# Changes to a minibinder against a bacterial PqqD family protein

The target was a PqqD family protein from bacteria.

Target sequence: MNSRYYVPMNDNSVIVRADGWLTAWIDNDLMMMHAESNFYLNLSGSGGRIWELLEHPCTVPDLCNALASEFDIQPETVRPEVLAFLDQLFLRKAIDVDPPILA

Starting binder sequence: NPPNFDITVIVPGGEGDEELAAFLDEKELILLVFFNFIQFLRVILEIVRERVEAGELSEERAREIEERLREAYEAYSREVERRLQ

Predicted complex (target, then binder):
């Protein structure tokens, strides 16, 4: 199973949480554990907020617009960091992308 | 001020753990997941206690977290017992 990514996420990509992750908040840190693989992540800064927004499937613009509104900035300002964060979640198998990204 | 989004790997998942899960039958997998859930709760409780000692988390907030973890344990334990009969 190769997660190589030749087509980057784009505005049509629908982002969903992967199954099997358990979470717990400690203040502003969201601790996450994948139960079958015993893999632990900590989402810090506003990373846990992205996870909350993904409770329902979202596109990249949906996430950027929500975050931009919350921080009173432009969506294009936050977009590069959102994409980088989503790439990291994808590499850690914390999210899936629809349509699927080929390796 | 623009937001920041950070990920830290706390425990790197192993291909060995994933491979083991693939060899398990349904009941064995349920038990493995439950064991990993218990270990997750222990790690959270340890972090909570360390933050209280460091003055980074109030005792009231810690008790709220601990109560939520206890409730989660009891609910999950009941579900595991139900699934295993």
């Amino acid at each position: 199973m190769n997660s190589r990514y030749y087509v980057p996420m784009n505005d049509n990509s629908v982002i969903v949480r992967a199954d099997g992750w358990l979470t717990a908040w400690i203040d502003n840190d969201l601790m996450m554990m994948h139960a079958e693989s015993n893999f632990y992540l900590n989402l810090s800064g506003s990373g846990g907020r992205i996870w909350e927004l993904l409770e329902h499937p979202c596109t990249v613009p949906d996430l950027c617009n929500a975050l931009a509104s919350e921080f009173d900035i432009q969506p294009e300002t936050v977009r590069p960091e959102v994409l980088a964060f989503l790439d990291q979640l994808f590499l850690r198998k914390a999210i899936d992308v629809d349509p699927p990204i080929l390796a | 001020n623009p937001p920041n989004f950070d990920i830290t790997v706390i425990v790197p998942g192993g291909e060995g753990d994933e491979e083991l899960a693939a060899f398990l039958d349904e009941k064995e997998l349920i038990l493995l997941v439950f064991f990993n859930f218990i270990q997750f709760l222990r790690v959270i409780l340890e972090i909570v206690r360390e933050r209280v000692e460091a003055g980074e988390l109030s005792e009231e907030r810690a008790r709220e977290i601990e109560e939520r973890l206890r409730e989660a344990y009891e609910a999950y334990s009941r579900e595991v017992e139900r699934r295993l009969q």

All structures and binding effects described here came from computation, and none from measurement.

## The binder's strand and second helix

The first mutant combined F5S and D6N in the binder's strand. F5 had rested against target S46, G47, I50, L67, V78, E81, V82 and F85, while D6 made a backbone hydrogen bond with target S44. Predicted affinity was about the same as at the start, and neither change was kept. Serine retained contact with target S46 and F85 and hydrogen-bonded to E81, while asparagine preserved the pairing with S44. New polar bonds may have offset the lost hydrophobic packing.

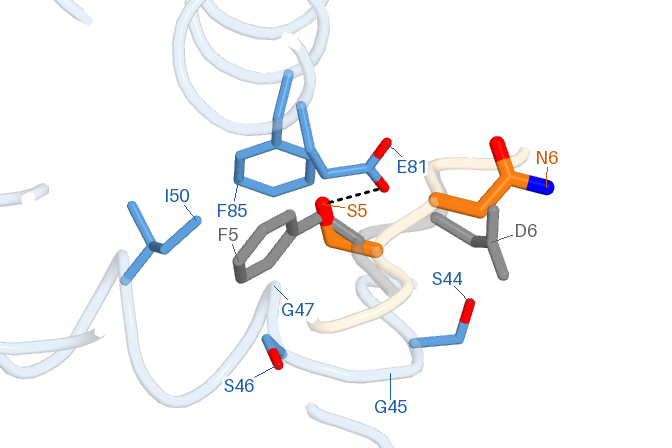
F5S and D6N near target S44, S46, E81 and F85, with old side chains in gray, new ones in orange and target residues in blue. Only one of the repeated predictions is pictured each time, with dashes for its possible hydrogen bonds; the description keeps to bonds found in a majority of the models.

V33M and N36V altered the binder's second helix. V33 had touched target A35, and N36 had lain against target M33 and N38 while hydrogen-bonding to the A35 backbone. This mutant was predicted to bind far more weakly, with no reliable placement on the target. Valine cannot make a side-chain hydrogen bond and suits helices poorly, although methionine may also have contributed.

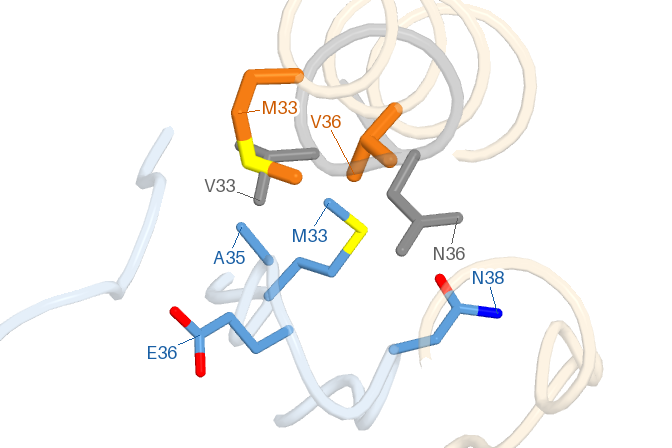
V33M and N36V beside target M33, A35, E36 and N38.

F5I, I7G and F40L were tried together. Binder F5 had occupied the patch around target I50 and F85, and I7 had met target L41, L43, F85, Q88 and L89. F40, in the second helix, had covered target L22, T23, A24, M31, M32, M33 and Y40. Predicted affinity fell sharply, and the binding mode became uncertain. Shrinking three hydrophobic side chains probably removed too much packing, and glycine may also have loosened the strand.

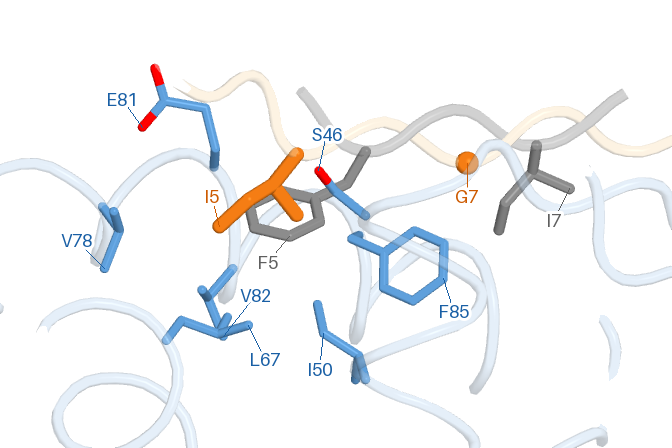
F5I and I7G near target S46, I50, V82 and F85.

V11Y was paired with N36L. Binder V11 had contacted target Y40 through packing and a backbone hydrogen bond, and N36 had bonded to the target A35 backbone. The pair was predicted to bind much more weakly, and no convincing complex emerged. Leucine also lacks the amide of asparagine, suggesting a need for that group, but the bulky tyrosine could equally have been responsible.

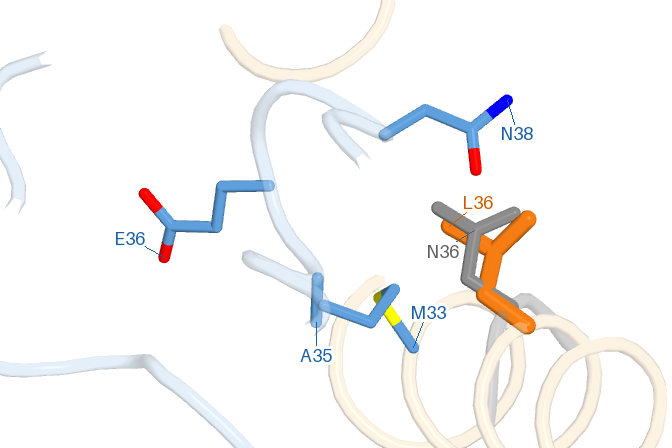
N36L beside target M33, A35, E36 and N38.

Another mutant carried F5I, I7V and P12E. Binder F5 and I7 had flanked target F85, while P12, in the loop after the strand, only grazed target F39. Predicted affinity hardly moved, so the starting design remained the reference. Isoleucine kept target S46, I50, E81 and F85, valine lost only L89, and glutamate settled against F39. The strand apparently tolerated smaller hydrophobic residues, perhaps helped by the added loop contact.

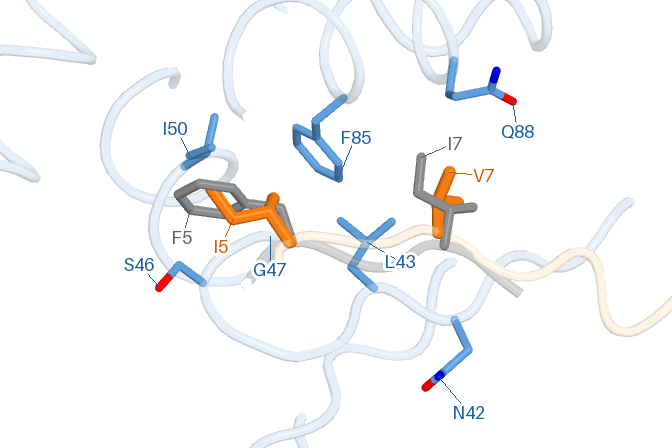
F5I and I7V near target L43, S46, I50, F85 and Q88.

## The helical face and flanking loops

F40M changed only the binder ring that spanned target L22 to A24, M31 to M33 and Y40. Predicted affinity dropped steeply, leaving no dependable pose. Methionine is hydrophobic but narrow and flexible, so the site probably required the broad, rigid shape of phenylalanine.

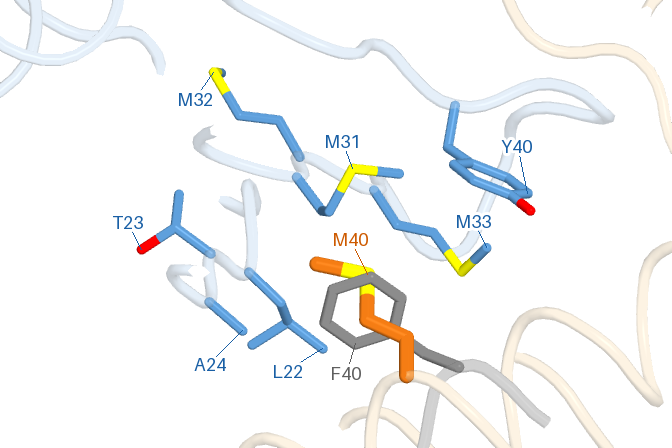
F40M among target L22, A24, M31, M33 and Y40.

L57Y lay in the loop after the binder's second helix, where leucine had only brushed target D27. The mutant was predicted to bind far more weakly and could not be placed with confidence. So marginal a contact did not explain the result, and tyrosine may instead have disturbed the binder's own fold.

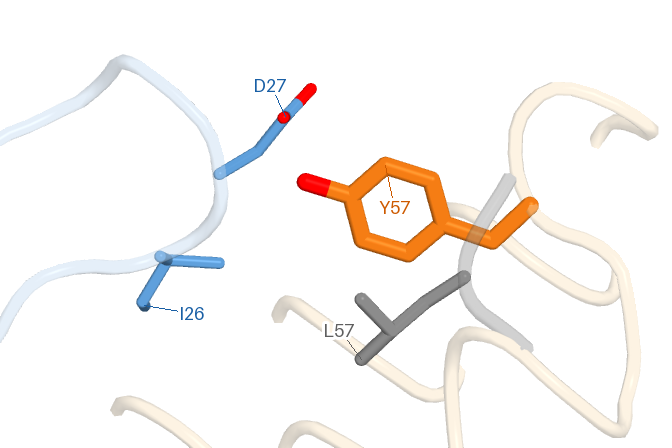
L57Y near target I26 and D27.

P3G, F37L and R51E were introduced at once. In the binder's opening loop, P3 had touched target F71 and V78. In its second helix, F37 had met target L22, and R51 had leaned on target I26 and formed a salt bridge with D29. A large fall in predicted affinity followed, with no well-defined complex. Reversing the charge opposite target D29 was a plausible cause, as were the flexibility of glycine and the loss of a ring.

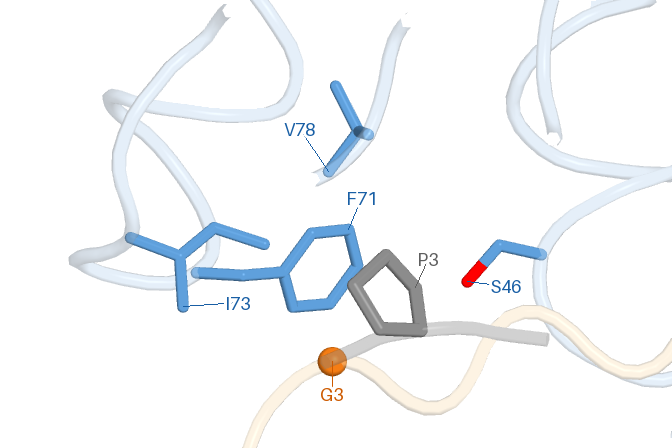
P3G near target S46, F71, I73 and V78.

F37Y added a hydroxyl to the binder ring lying against target L22. It was predicted to bind more tightly and became the best design so far. Tyrosine kept that contact, while binder F40 lost its own with L22. No new hydrogen bond to the target explained the gain, though a more polar ring may have suited the edge of this hydrophobic patch.

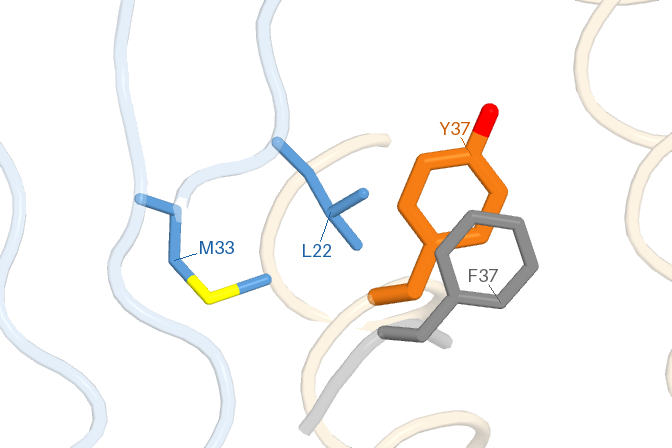
F37Y beside target L22 and M33.

D6Y and F40Y were then made on that design. Binder D6 had paired with the backbone of target S44, and F40 had sat among target T23, A24, M31 to M33 and Y40. Predicted affinity fell greatly, and the pose was no longer trustworthy. Given the F40M result, a closely fitted site may have had no room for a hydroxyl, although D6Y could not be excluded as the cause.

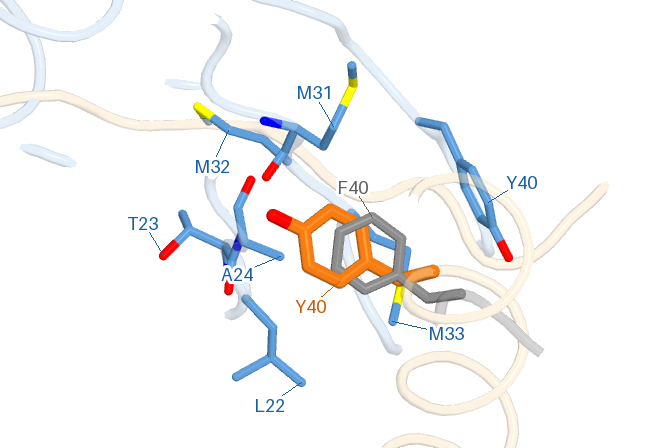
F40Y laid onto the earlier design's pose, with target A24, M31, M33 and Y40.

## The strand, first helix and interface rim

I10L, P12E and D17N ran from the binder's strand into its first helix. I10 had contacted target Y40, L41 and N42, P12 had skimmed target N38 and F39, and D17 had touched target S37. Predicted affinity rose, and all three changes were carried forward. Leucine preserved the strand contacts, glutamate packed against target F39, and asparagine hydrogen-bonded to the S37 backbone. The added contacts may have secured this end of the strand, but no change could be credited alone.

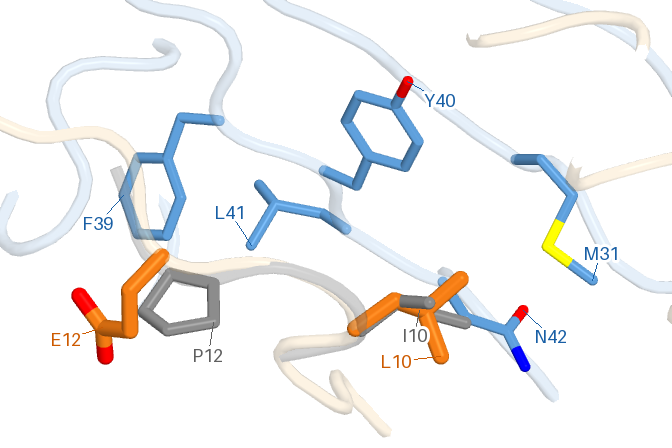
I10L and P12E near target F39, Y40, L41 and N42.

N1E and F5Y modified the binder's amino end. N1 had barely reached target F71, whereas F5 had filled the largely hydrophobic patch around target I50. This mutant was predicted to bind more weakly than the best design so far. Glutamate made no lasting contact, and tyrosine lost target G47, L67 and V78. The hydroxyl may have kept the ring from seating deeply, although N1E was not tested separately.

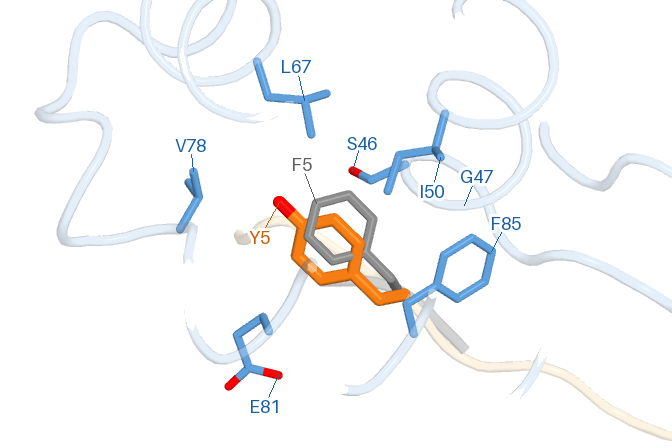
F5Y among target G47, I50, L67, V78 and F85.

G13N, V48W and R61K affected a binder loop and two helices. G13 had lightly touched target S37 to F39, V48 had rested on target I26, and R61 had formed a salt bridge with target D27. Predicted affinity decreased markedly. Asparagine added no firm contact, tryptophan scarcely reached I26, and lysine lost the bridge. Binder L10 also lost packing against target Y40 and L41, suggesting that the disturbance spread to the strand.

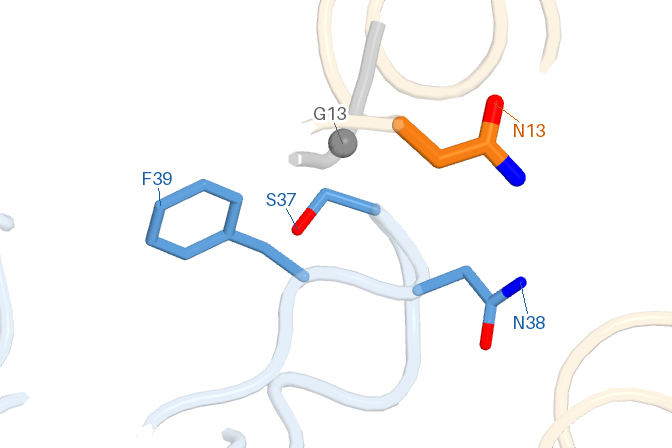
G13N beside target S37, N38 and F39.

D6E lengthened the binder residue whose backbone paired with target S44. The mutant was predicted to bind about as tightly as the best design so far and was not retained. The hydrogen bond persisted, as expected for an interaction made by the main chain.

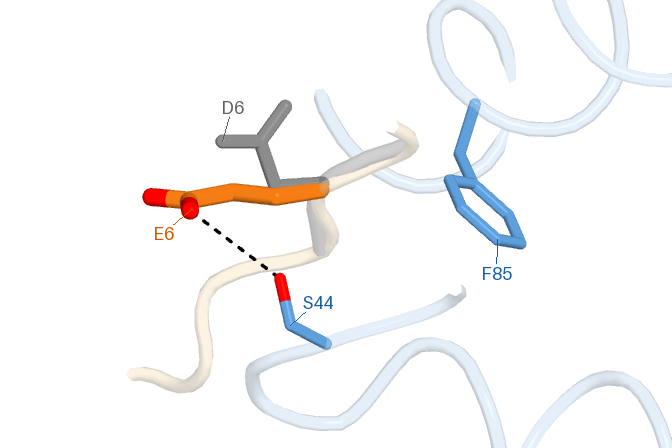
D6E near target S44 and F85.

## The target's A35 to S37 turn and the paired strands

E18V and V33R altered the binder's first and second helices, where E18 had touched target S37 and V33 had touched target A35. The pair was predicted to bind more tightly and became the best design so far. Valine kept the S37 contact, while arginine retained A35 and formed a salt bridge with target E36. Binder G14 also gained a backbone hydrogen bond with target S37. Adding a positive charge and removing a negative one probably suited this acidic turn, though the two effects were not separated.

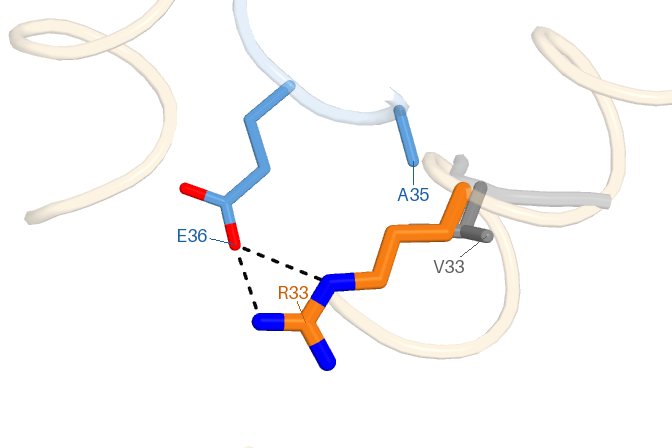
V33R beside target A35 and E36.

F5H, T8I and A21G came together. Binder F5 had occupied its hydrophobic patch, T8 had paired with the backbone of target N42, and A21, in the first helix, had grazed target E36. Predicted affinity fell substantially. Histidine touched only target S46 and E81, isoleucine met target F85 and Q88 instead of pairing with N42, and glycine had no stable contact. The strand appeared to have shifted, and since serine had been tolerated at position 5, lost packing there was probably not the whole explanation.

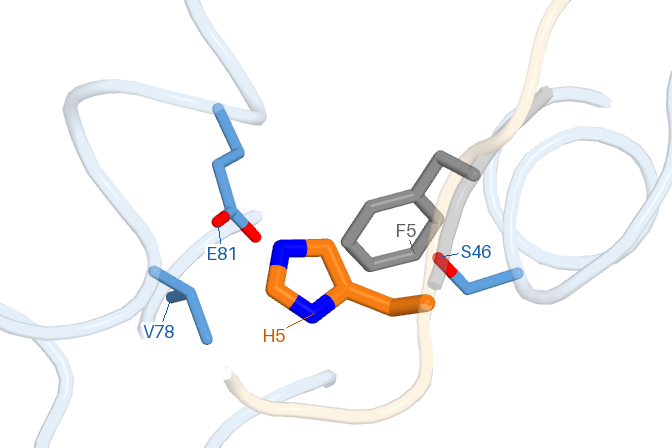
F5H with the old binder laid onto the new pose, near target S46, V78 and E81.

F5I, I7V and V11R all lay in the binder's strand, where F5 and I7 had flanked target F85 and V11 had contacted target Y40. Predicted affinity was essentially unchanged, and the changes were not adopted. Isoleucine and valine again covered less of the target, while arginine kept the backbone pairing and added a hydrogen bond to Y40, perhaps compensating.

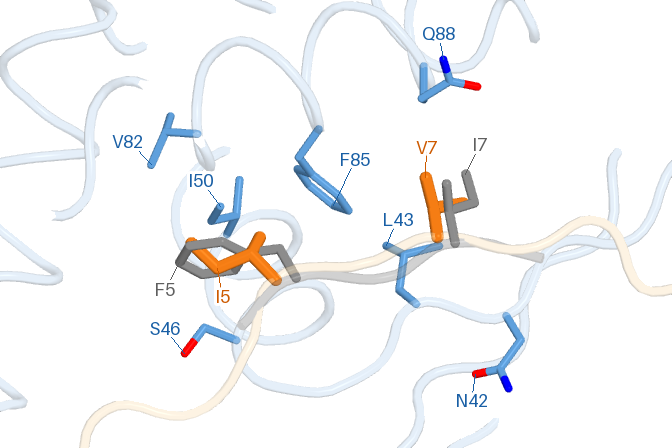
F5I and I7V near target L43, S46, I50, F85 and Q88.

## The interface as a whole

The best design overall carried I10L, P12E, D17N, E18V, V33R and F37Y. It was predicted to bind far more tightly than the starting design, with a confidently modelled interface.

Final binder sequence: NPPNFDITVLVEGGEGNVELAAFLDEKELILLRFFNYIQFLRVILEIVRERVEAGELSEERAREIEERLREAYEAYSREVERRLQ

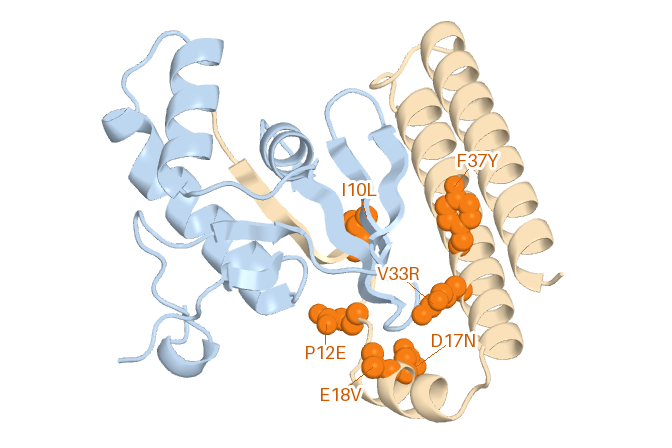
The final complex, with the target in pale blue, the binder in pale orange and side chains that differ from the start as orange spheres.

The predictions favored a binder strand whose backbone paired with target Y40, N42, S44 and S46. F5 and I7 supplied hydrophobic packing around target F85, although smaller residues were tolerated in some combinations. Mutants with tyrosine or histidine at position 5, or glycine at position 7, fared poorly, always alongside other changes.

On the second helix, the predictions favored phenylalanine at position 40 against target M31, M33 and Y40, where methionine alone caused a large predicted loss. They also favored tyrosine at 37 beside target L22, and the best design retained asparagine at 36, bonded to the target A35 backbone. Aliphatic I44, I47 and V48 covered target I26.

At the rim, the favored design placed N17 against the target S37 backbone and binder arginines 33, 51 and 61 opposite target E36, D29 and D27, respectively. The predictions argued against tyrosine at binder position 57 and, less directly, against hydrophobic replacements for N36, a bulky residue at 48 and loss of the salt bridges.